Variants of a minibinder against a ChrR-like cupin domain

The starting design is a 63-residue minibinder with a helix and three strands, and it finds no definite seat on its target, a ChrR-like cupin domain-containing protein from Actinomycetota. All structures and effects on binding described here are computed predictions, and none has been measured.

Target sequence: MTREAVNGLAFADIPWQSTSSLWGNESEQPADLNITEYGLARVLSRDNATGATSLLIKEAPGWHTAAAEAHSVYQEDILLEGDCWYGEEHFEGPAYFSFPPEHFHGPMYTEAGALWLVTLSGPFDVRYSDEIKAEDMSWYERAHR

Starting design: MKVPLFRNESQKKTAEKVKEEFGDIEIIAVMALFPHDDSSHVQFIIKKDGELLIIIEPAEKED

A model of the two together, with the target as the first chain:
């Protein structure tokens, strides 16, 4: 048995914390983000043997990443509410995404704000593309108004 | 763009067990959990009495 059953854990009992503090990564966010909150996360469950993690993630309107990103683990996401851009492609919730290891996705941008359910097959990491940058996206000027 | 609530019969059957246990609920989202090679659990985000809850339930197998 690799993960315990959870019998009705209320979201209100799970604290929000910054996604940057959770990842402990060297990602660069645009210094001029026009929001007071970046990404916030609630850790819903974790398999301590593998590092597999399930998260609820909330992003304020205008949140975006600086470049496309990839991870060393499988990632599945459900956009529950709001919208997102992955590069030049726009999605409104509900929407499903699945990214194999090392698959670059993004840069990401939300205009209305977004609520995500995210699962990872192991410990989170991030590697940013040197080539695919937010500054080249059609939405970039809107993100920096 | 459309996301079906359940992506396989195991998830549907597991949801039936959850509804039996928790009564009148709205299932908001369903996702299988890792680990990949021995996953036996399904994660549910539900709404019950105006409150959002997480349920992780052992998966029901198809016949």
């Amino acid at each position: 048995m690799t993960r315990e059953a959870v019998n009705g854990l209320a979201f209100a009992d799970i604290p929000w914390q910054s996604t940057s503090s959770l990842w402990g990564n060297e990602s660069e966010q645009p210094a001029d983000l026009n929001i007071t909150e970046y990404g916030l996360a609630r850790v819903l469950s974790r398999d301590n043997a593998t590092g597999a993690t399930s998260l609820l993630i909330k992003e304020a309107p205008g949140w975006h990443t600086a470049a496309a990103e990839a991870h060393s683990v499988y990632q599945e996401d459900i956009l529950l509410e709001g919208d997102c851009w992955y590069g030049e492609e726009h999605f409104e919730g509900p929407a499903y995404f699945s990214f194999p290891p090392e698959h670059f996705h993004g840069p990401m941008y939300t205009e209305a704000g977004a609520l995500w359910l995210v699962t990872l097959s192991g410990p989170f990491d991030v590697r940013y593309s040197d080539e695919i940058k937010a500054e080249d996206m059609s939405w970039y000027e809107r993100a920096h108004r | 763009m459309k996301v079906p609530l359940f992506r396989n019969e195991s998830q549907k059957k597991t949801a039936e067990k959850v509804k039996e246990e928790f009564g009148d609920i709205e299932i908001i989202a369903v996702m299988a959990l890792f680990p990949h090679d021995d996953s036996s659990h399904v994660q549910f985000i539900i709404k019950k009495d105006g409150e959002l809850l997480i349920i992780i339930e052992p998966a029901e197998k198809e016949d």

Each design is made from the best one so far, called the reference, and compared with it. Mutations carry forward only when their design becomes the reference.

The first design puts Phe22Tyr and Pro58Phe on the binder, and predicted affinity roughly matches the start. One mutation adds a hydroxyl in the helix, and the other puts an aromatic ring in the third strand. The binder's placement remains uncertain, so there are no contacts to interpret.

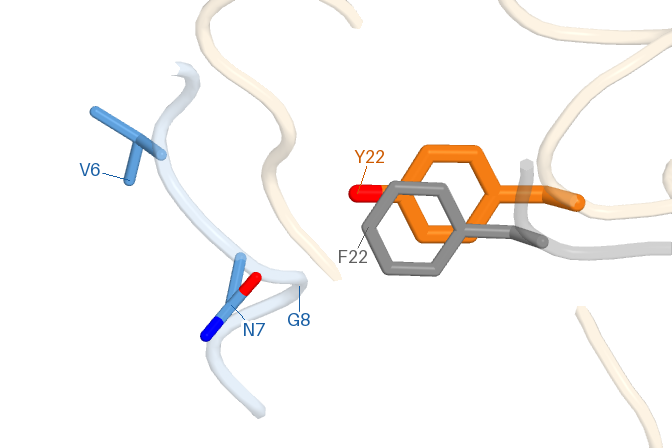
Binder Phe22Tyr near target Val6, Asn7 and Gly8, with the old side chain gray, the new one orange and target residues blue. Dashes in these pictures mark polar contacts in a single prediction; only those that persist from model to model count as bonds in the text.

Ile54Leu with Ile56Tyr, assessed against the target, gives a predicted loss in affinity. Both lie in the third strand, where they replace beta-branched side chains. Neither this design nor the start settles on the target, so the structures offer no explanation.

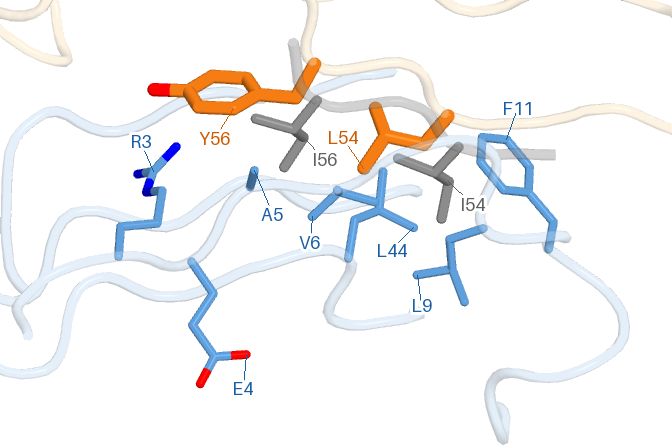
Binder Ile54Leu and Ile56Tyr with target Arg3 to Val6, Leu9, Phe11 and Leu44.

Given Phe34Tyr, predicted binding rises sharply. The binder now takes a definite position, with this loop tyrosine lying against target Arg3 and Ala52 and hydrogen bonding to target Asp47. The only addition is a hydroxyl, which suggests that a polar anchor helps locate the loop in this sequence. This design becomes the reference.

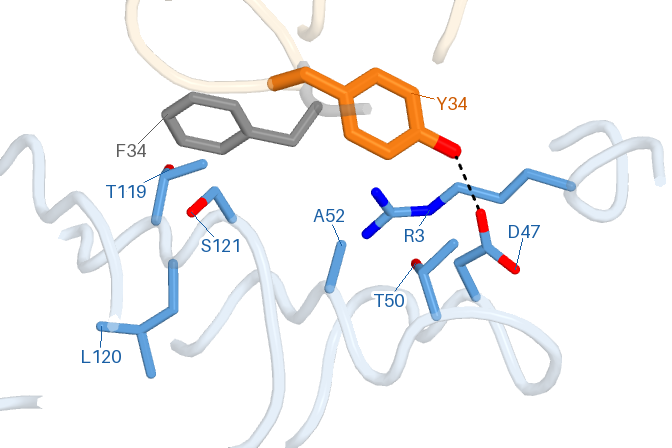
Binder Phe34Tyr among target Arg3, Asp47, Ala52 and Thr119 to Ser121.

After Glu51Gln and Ile56Val, both in the third strand, modelled binding remains comparable. Binder Glu51 rests against target Ala10, which the glutamine only grazes. Valine keeps both the isoleucine's backbone hydrogen bonding and its contact with target Val6, so a smaller beta-branched residue appears adequate here. Neither mutation is kept.

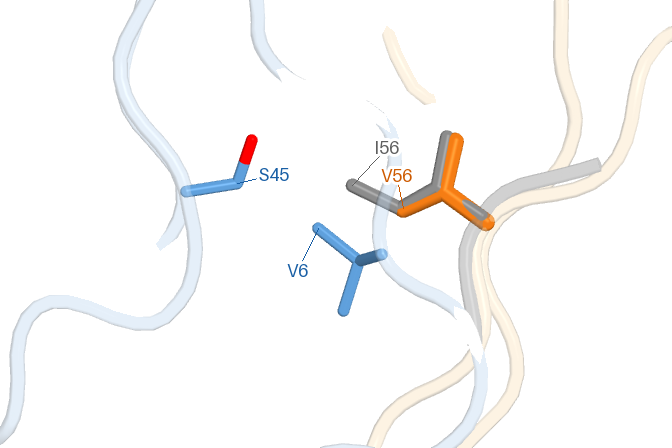
Binder Ile56Val beside target Val6 and Ser45.

Once Leu33Ser and Ile54Leu are made, the binder is expected to grip the target far more loosely than the reference does. In the reference, the binder's loop residue Leu33 leans on target Arg3. Binder Ile54 pairs its backbone with target Gly8 and Leu9 while its side chain meets target Leu9, Phe11 and Leu44. The new design has no reliable placement. Losing nonpolar cover for the arginine may contribute, but the two effects cannot be separated.

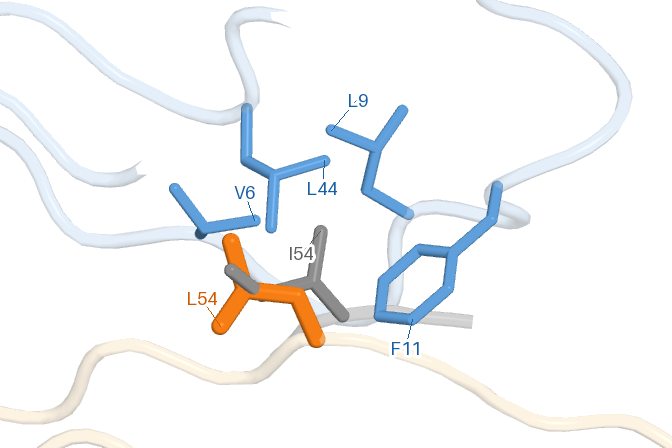
Binder Ile54Leu with target Val6, Leu9, Phe11 and Leu44.

With Pro35Tyr and Ile56Tyr on the binder, predicted affinity falls far below the reference. Binder Pro35 fits its loop against target Tyr74, Glu76 and Thr119 to Ser121, and binder Ile56 pairs with target Val6. With both tyrosines, the binder no longer docks convincingly. The rings may be too bulky for these sites, and removing proline may also loosen the loop.

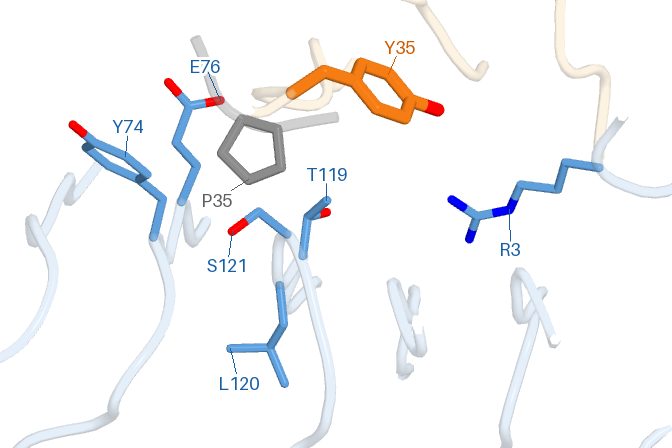
Binder Pro35Tyr, laid onto the earlier design's pose, with target Arg3, Tyr74, Glu76 and Thr119 to Ser121.

Ile54Asn alone brings a computed loss in affinity. The asparagine preserves the strand pairing, still touches target Phe11 and Leu44, and adds a hydrogen bond to the latter's backbone. However, both it and binder Leu53 lose their packing against target Leu9. Binder Gln43 also gives up its hydrogen bond to target Thr119, while binder Met31 reaches target Val118 and Thr119. The likely cost is placing an amide in a hydrophobic patch, which the new bond does not repay.

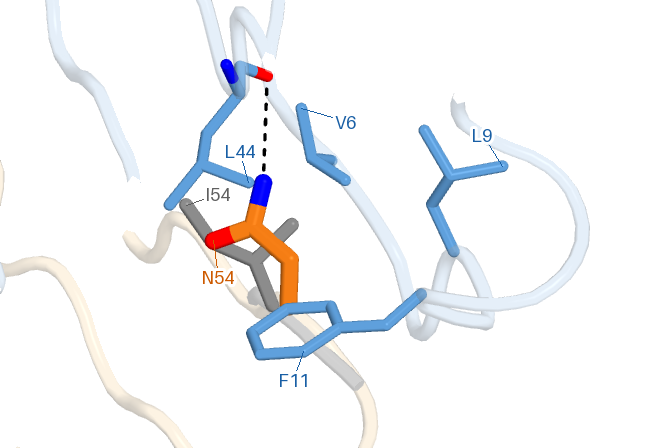
Binder Ile54Asn with target Val6, Leu9, Phe11 and Leu44.

Given Val3Met and Gln43Tyr, predicted binding drops steeply. Binder Val3, in a loop, sits against target Pro94 and Tyr96, and binder Gln43, in the second strand, hydrogen bonds to target Ser54 and Thr119. The variant has no settled position. Both replacements are larger, so crowding at either site is plausible, as is the loss of the glutamine's polar contacts.

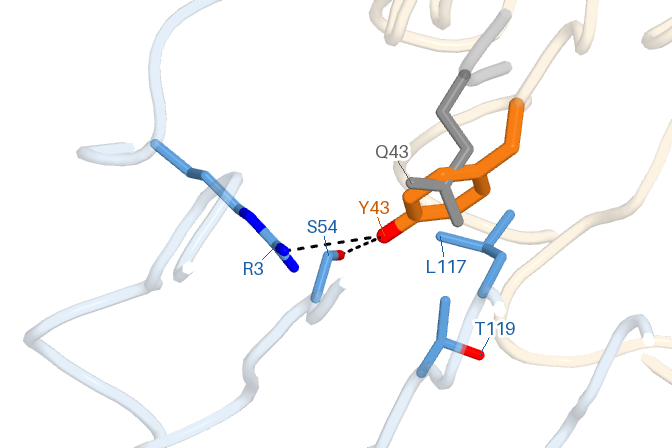
Binder Gln43Tyr with target Arg3, Ser54, Leu117 and Thr119.

After Ile45Leu and Leu53Tyr, modelled binding deteriorates greatly. Binder Ile45 reaches from the second strand to target Phe11 and Leu117, and binder Leu53 lies along target Gly8, Leu9 and Ala10. After the change, the complex cannot be placed with confidence. These surfaces may need a particular aliphatic shape, though either mutation could be responsible.

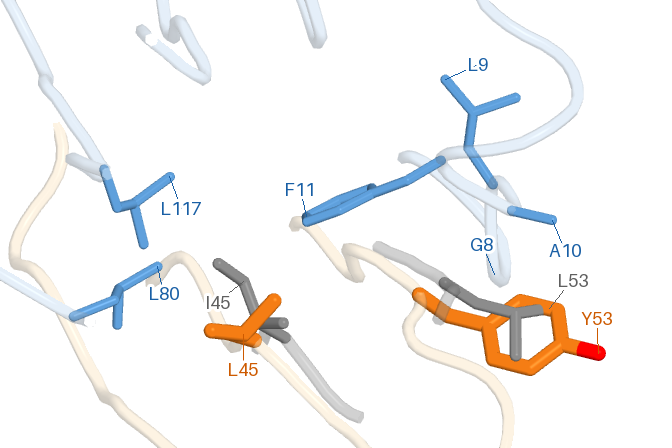
Binder Ile45Leu and Leu53Tyr with target Gly8 to Phe11, Leu80 and Leu117.

Once Phe22Tyr and Leu33Gly are made, the binder is predicted to hold the target more loosely than the reference does. Either ring at binder position 22 touches target Asn7. Glycine trades the leucine's side-chain contact with target Arg3 for a hydrogen bond from its backbone, and binder His41 also engages that arginine. Target Thr119 gains contact with binder Met31 but loses its bond to binder Gln43. A more flexible loop with less nonpolar surface could explain the decline.

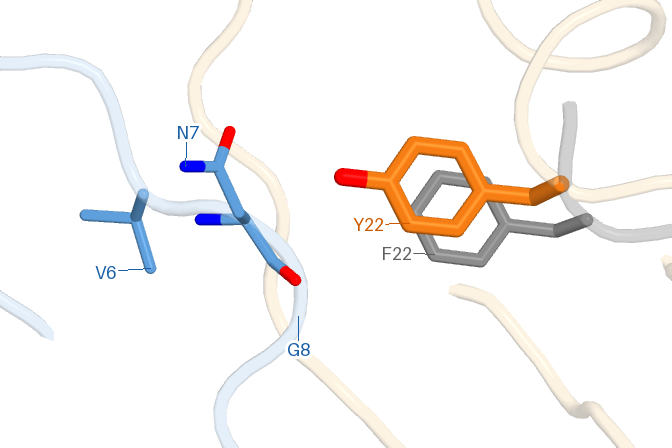
Binder Phe22Tyr beside target Val6, Asn7 and Gly8.

With His41Leu and Ile54Leu on the binder, predicted affinity increases greatly over the reference. In the second strand, binder His41 has no steady partner, whereas Leu41 lies against target Arg3, plausibly along its aliphatic stem. Binder Leu54 keeps the strand pairing and the contacts with target Phe11 and Leu44, and its side chain meets target Val6 in place of Leu9. Binder Met31 gains target Val118 and Thr119, and that threonine now hydrogen bonds to the backbone of binder Leu33 instead of binder Gln43. Binder Leu52 loses its packing against target Phe11.

Ile54Leu also appears in two earlier designs that fare worse, which hints at a role for Leu41, but neither mutation is tested alone. Both carry forward in the new reference.

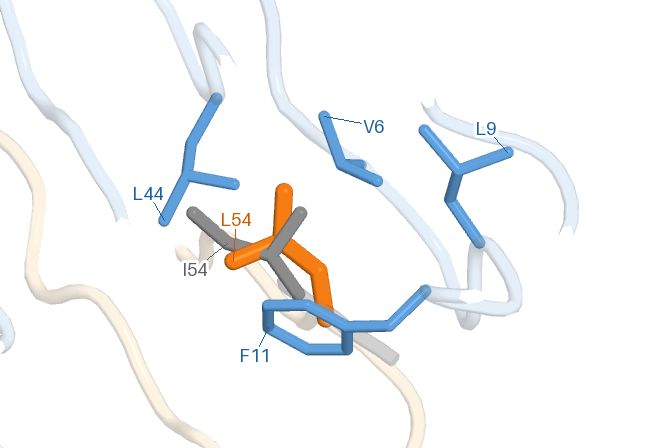
Binder Ile54Leu among target Val6, Leu9, Phe11 and Leu44.

Tyr34Phe with Leu54Asn gives a large predicted loss in affinity. Without its hydroxyl, binder residue 34 loses the bond to target Asp47 and only brushes target Arg3 and Ala52. Binder Asn54 again bonds to the backbone of target Leu44, but gives up target Val6. The binder loop also loses links to target Tyr74 and Thr119. Both the loop anchor and the hydrophobic patch appear weakened.

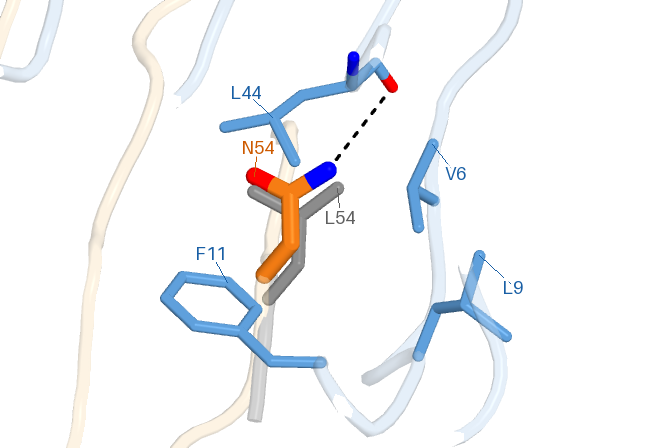
Binder Leu54Asn with target Val6, Leu9, Phe11 and Leu44.

Given Ala32Ser and Tyr34Phe, computed binding stays about level. Binder residue 32, in the first strand, hardly reaches target Glu76 and Thr119 in either form. This time binder Phe34 moves against target Tyr74, Glu76 and Thr119 to Ser121, with its backbone bonded to target Arg3. That new seat may make up for the lost bond to target Asp47, so the hydroxyl seems dispensable in some settings. The reference is unchanged.

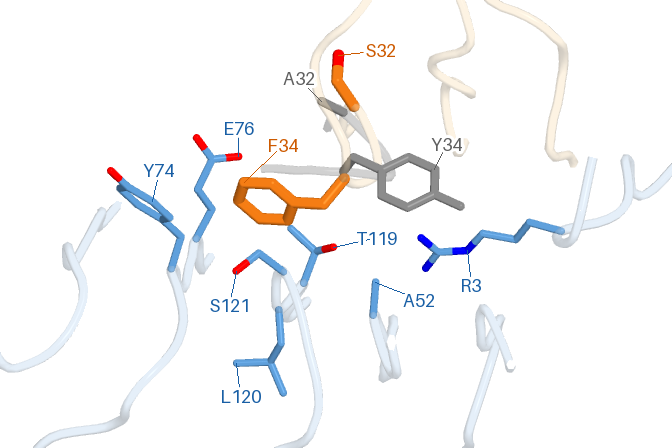
Binder Ala32Ser and Tyr34Phe with target Arg3, Ala52, Tyr74, Glu76 and Thr119 to Ser121.

After Arg7Val and Ala32Ile, predicted binding deteriorates severely. Binder Arg7, in a loop, rests on target Tyr96, while valine finds no lasting contact. Binder Val3 also comes away from target Pro94, Ala95 and Tyr96, and binder Ile32 only skims target Glu76. Release of the binder's N-terminal loop from this patch is a likely cause, although either mutation could set it off.

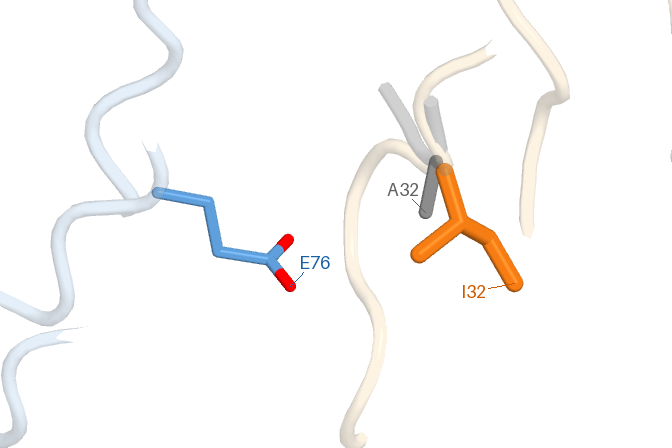
Binder Ala32Ile near target Glu76.

Once Arg7Trp and Leu41Gln are made, the binder is expected to grip less tightly than the reference does. Tryptophan, despite its size, fails to keep the contact with target Tyr96. Binder Gln41 touches target Thr2 and Arg3 and bonds to the arginine's backbone, but contacts with target Ala5, Glu76 and Ala95 are lost elsewhere. The added polar interactions apparently do not offset these losses.

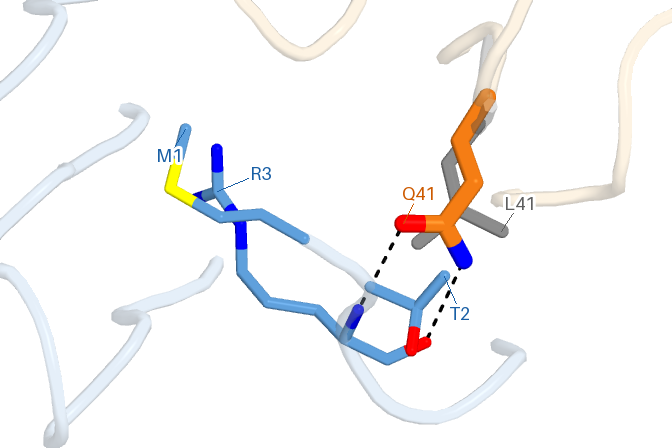
Binder Leu41Gln with target Met1, Thr2 and Arg3.

With Glu21Lys and Ala32Ser on the binder, predicted affinity increases relative to the reference. Their own contacts do not explain it: binder residue 21, in the helix, has no steady partner either way, and Ser32 only grazes target Thr119. The main change is at binder Tyr34, which gives up packing against target Arg3, bonds to it through the backbone instead, meets target Tyr74 and hydrogen bonds to target Glu76. The earlier Ser32 design shows a similar shift, so serine may steer the loop, but the charge reversal could also contribute. This design becomes the reference.

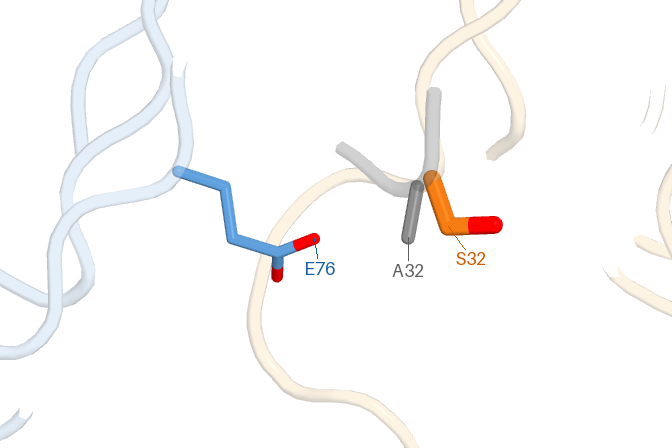
Binder Ala32Ser near target Glu76.

Phe22Tyr with Ser32His gives a modelled loss in affinity. Binder Tyr22 adds a hydrogen bond to target Asn7, and binder His32 makes only glancing contact with target Glu76 and Thr119. Binder Tyr34 leaves target Tyr74 and again lies against target Arg3, while binder Met31 loses target Asp77. The reversal fits the idea that serine influences the loop, though the two mutations are not separated.

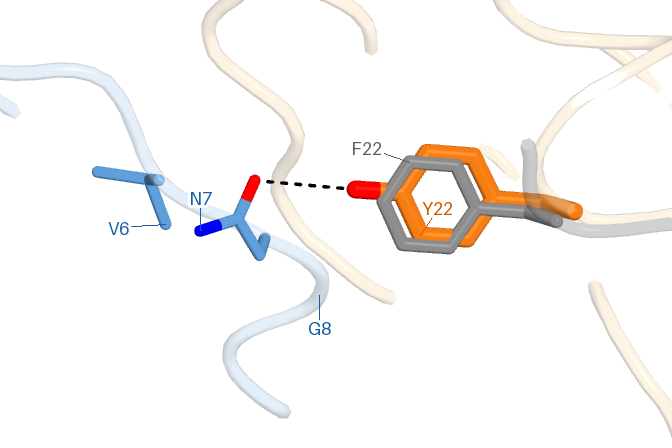
Binder Phe22Tyr with target Val6, Asn7 and Gly8.

The best design overall carries Glu21Lys, Ala32Ser, Phe34Tyr, His41Leu and Ile54Leu. It is predicted to bind far better than the start, and its interface is modelled with confidence.

Final design: MKVPLFRNESQKKTAEKVKEKFGDIEIIAVMSLYPHDDSSLVQFIIKKDGELLLIIEPAEKED

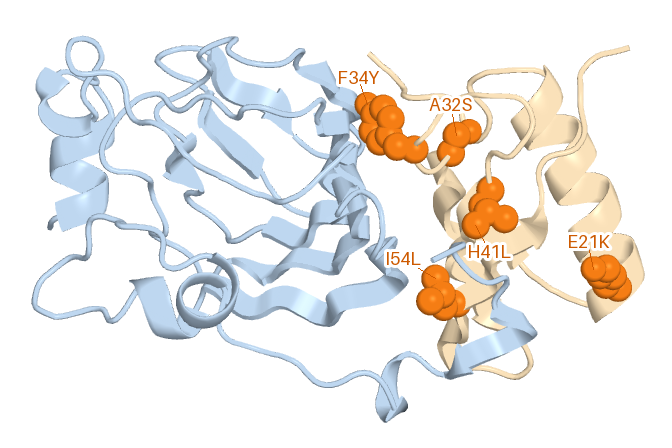
The whole final complex, with the target pale blue, the binder pale orange and side chains that differ from the start as orange spheres.

The predictions favor a binder that pairs a strand with the target's Val6 to Phe11 segment. Binder Leu52, Leu54 and Ile56 supply the backbone hydrogen bonds, with Leu53 lying alongside. Position 54 suits an aliphatic side chain facing target Val6, Leu9, Phe11 and Leu44, and position 56 accepts isoleucine or valine. Binder Ile45 and Met31 extend the nonpolar surface to target Leu117, while binder Gln43 offers a polar partner to target Ser54.

They also favor leucines at binder positions 33 and 41 against target Arg3, and an aromatic ring at 34, preferably a tyrosine able to bond to a target carboxylate. The best design has a small serine at 32 and proline at 35, and keeps its Val3 and Arg7 against target Tyr96. The clearest thing to avoid is asparagine at binder position 54. Bulky residues at 32, serine or glycine at 33, tyrosine at 35, 43, 53 or 56, and replacements for Arg7 also accompany weaker predicted binding, though each is seen only alongside another mutation.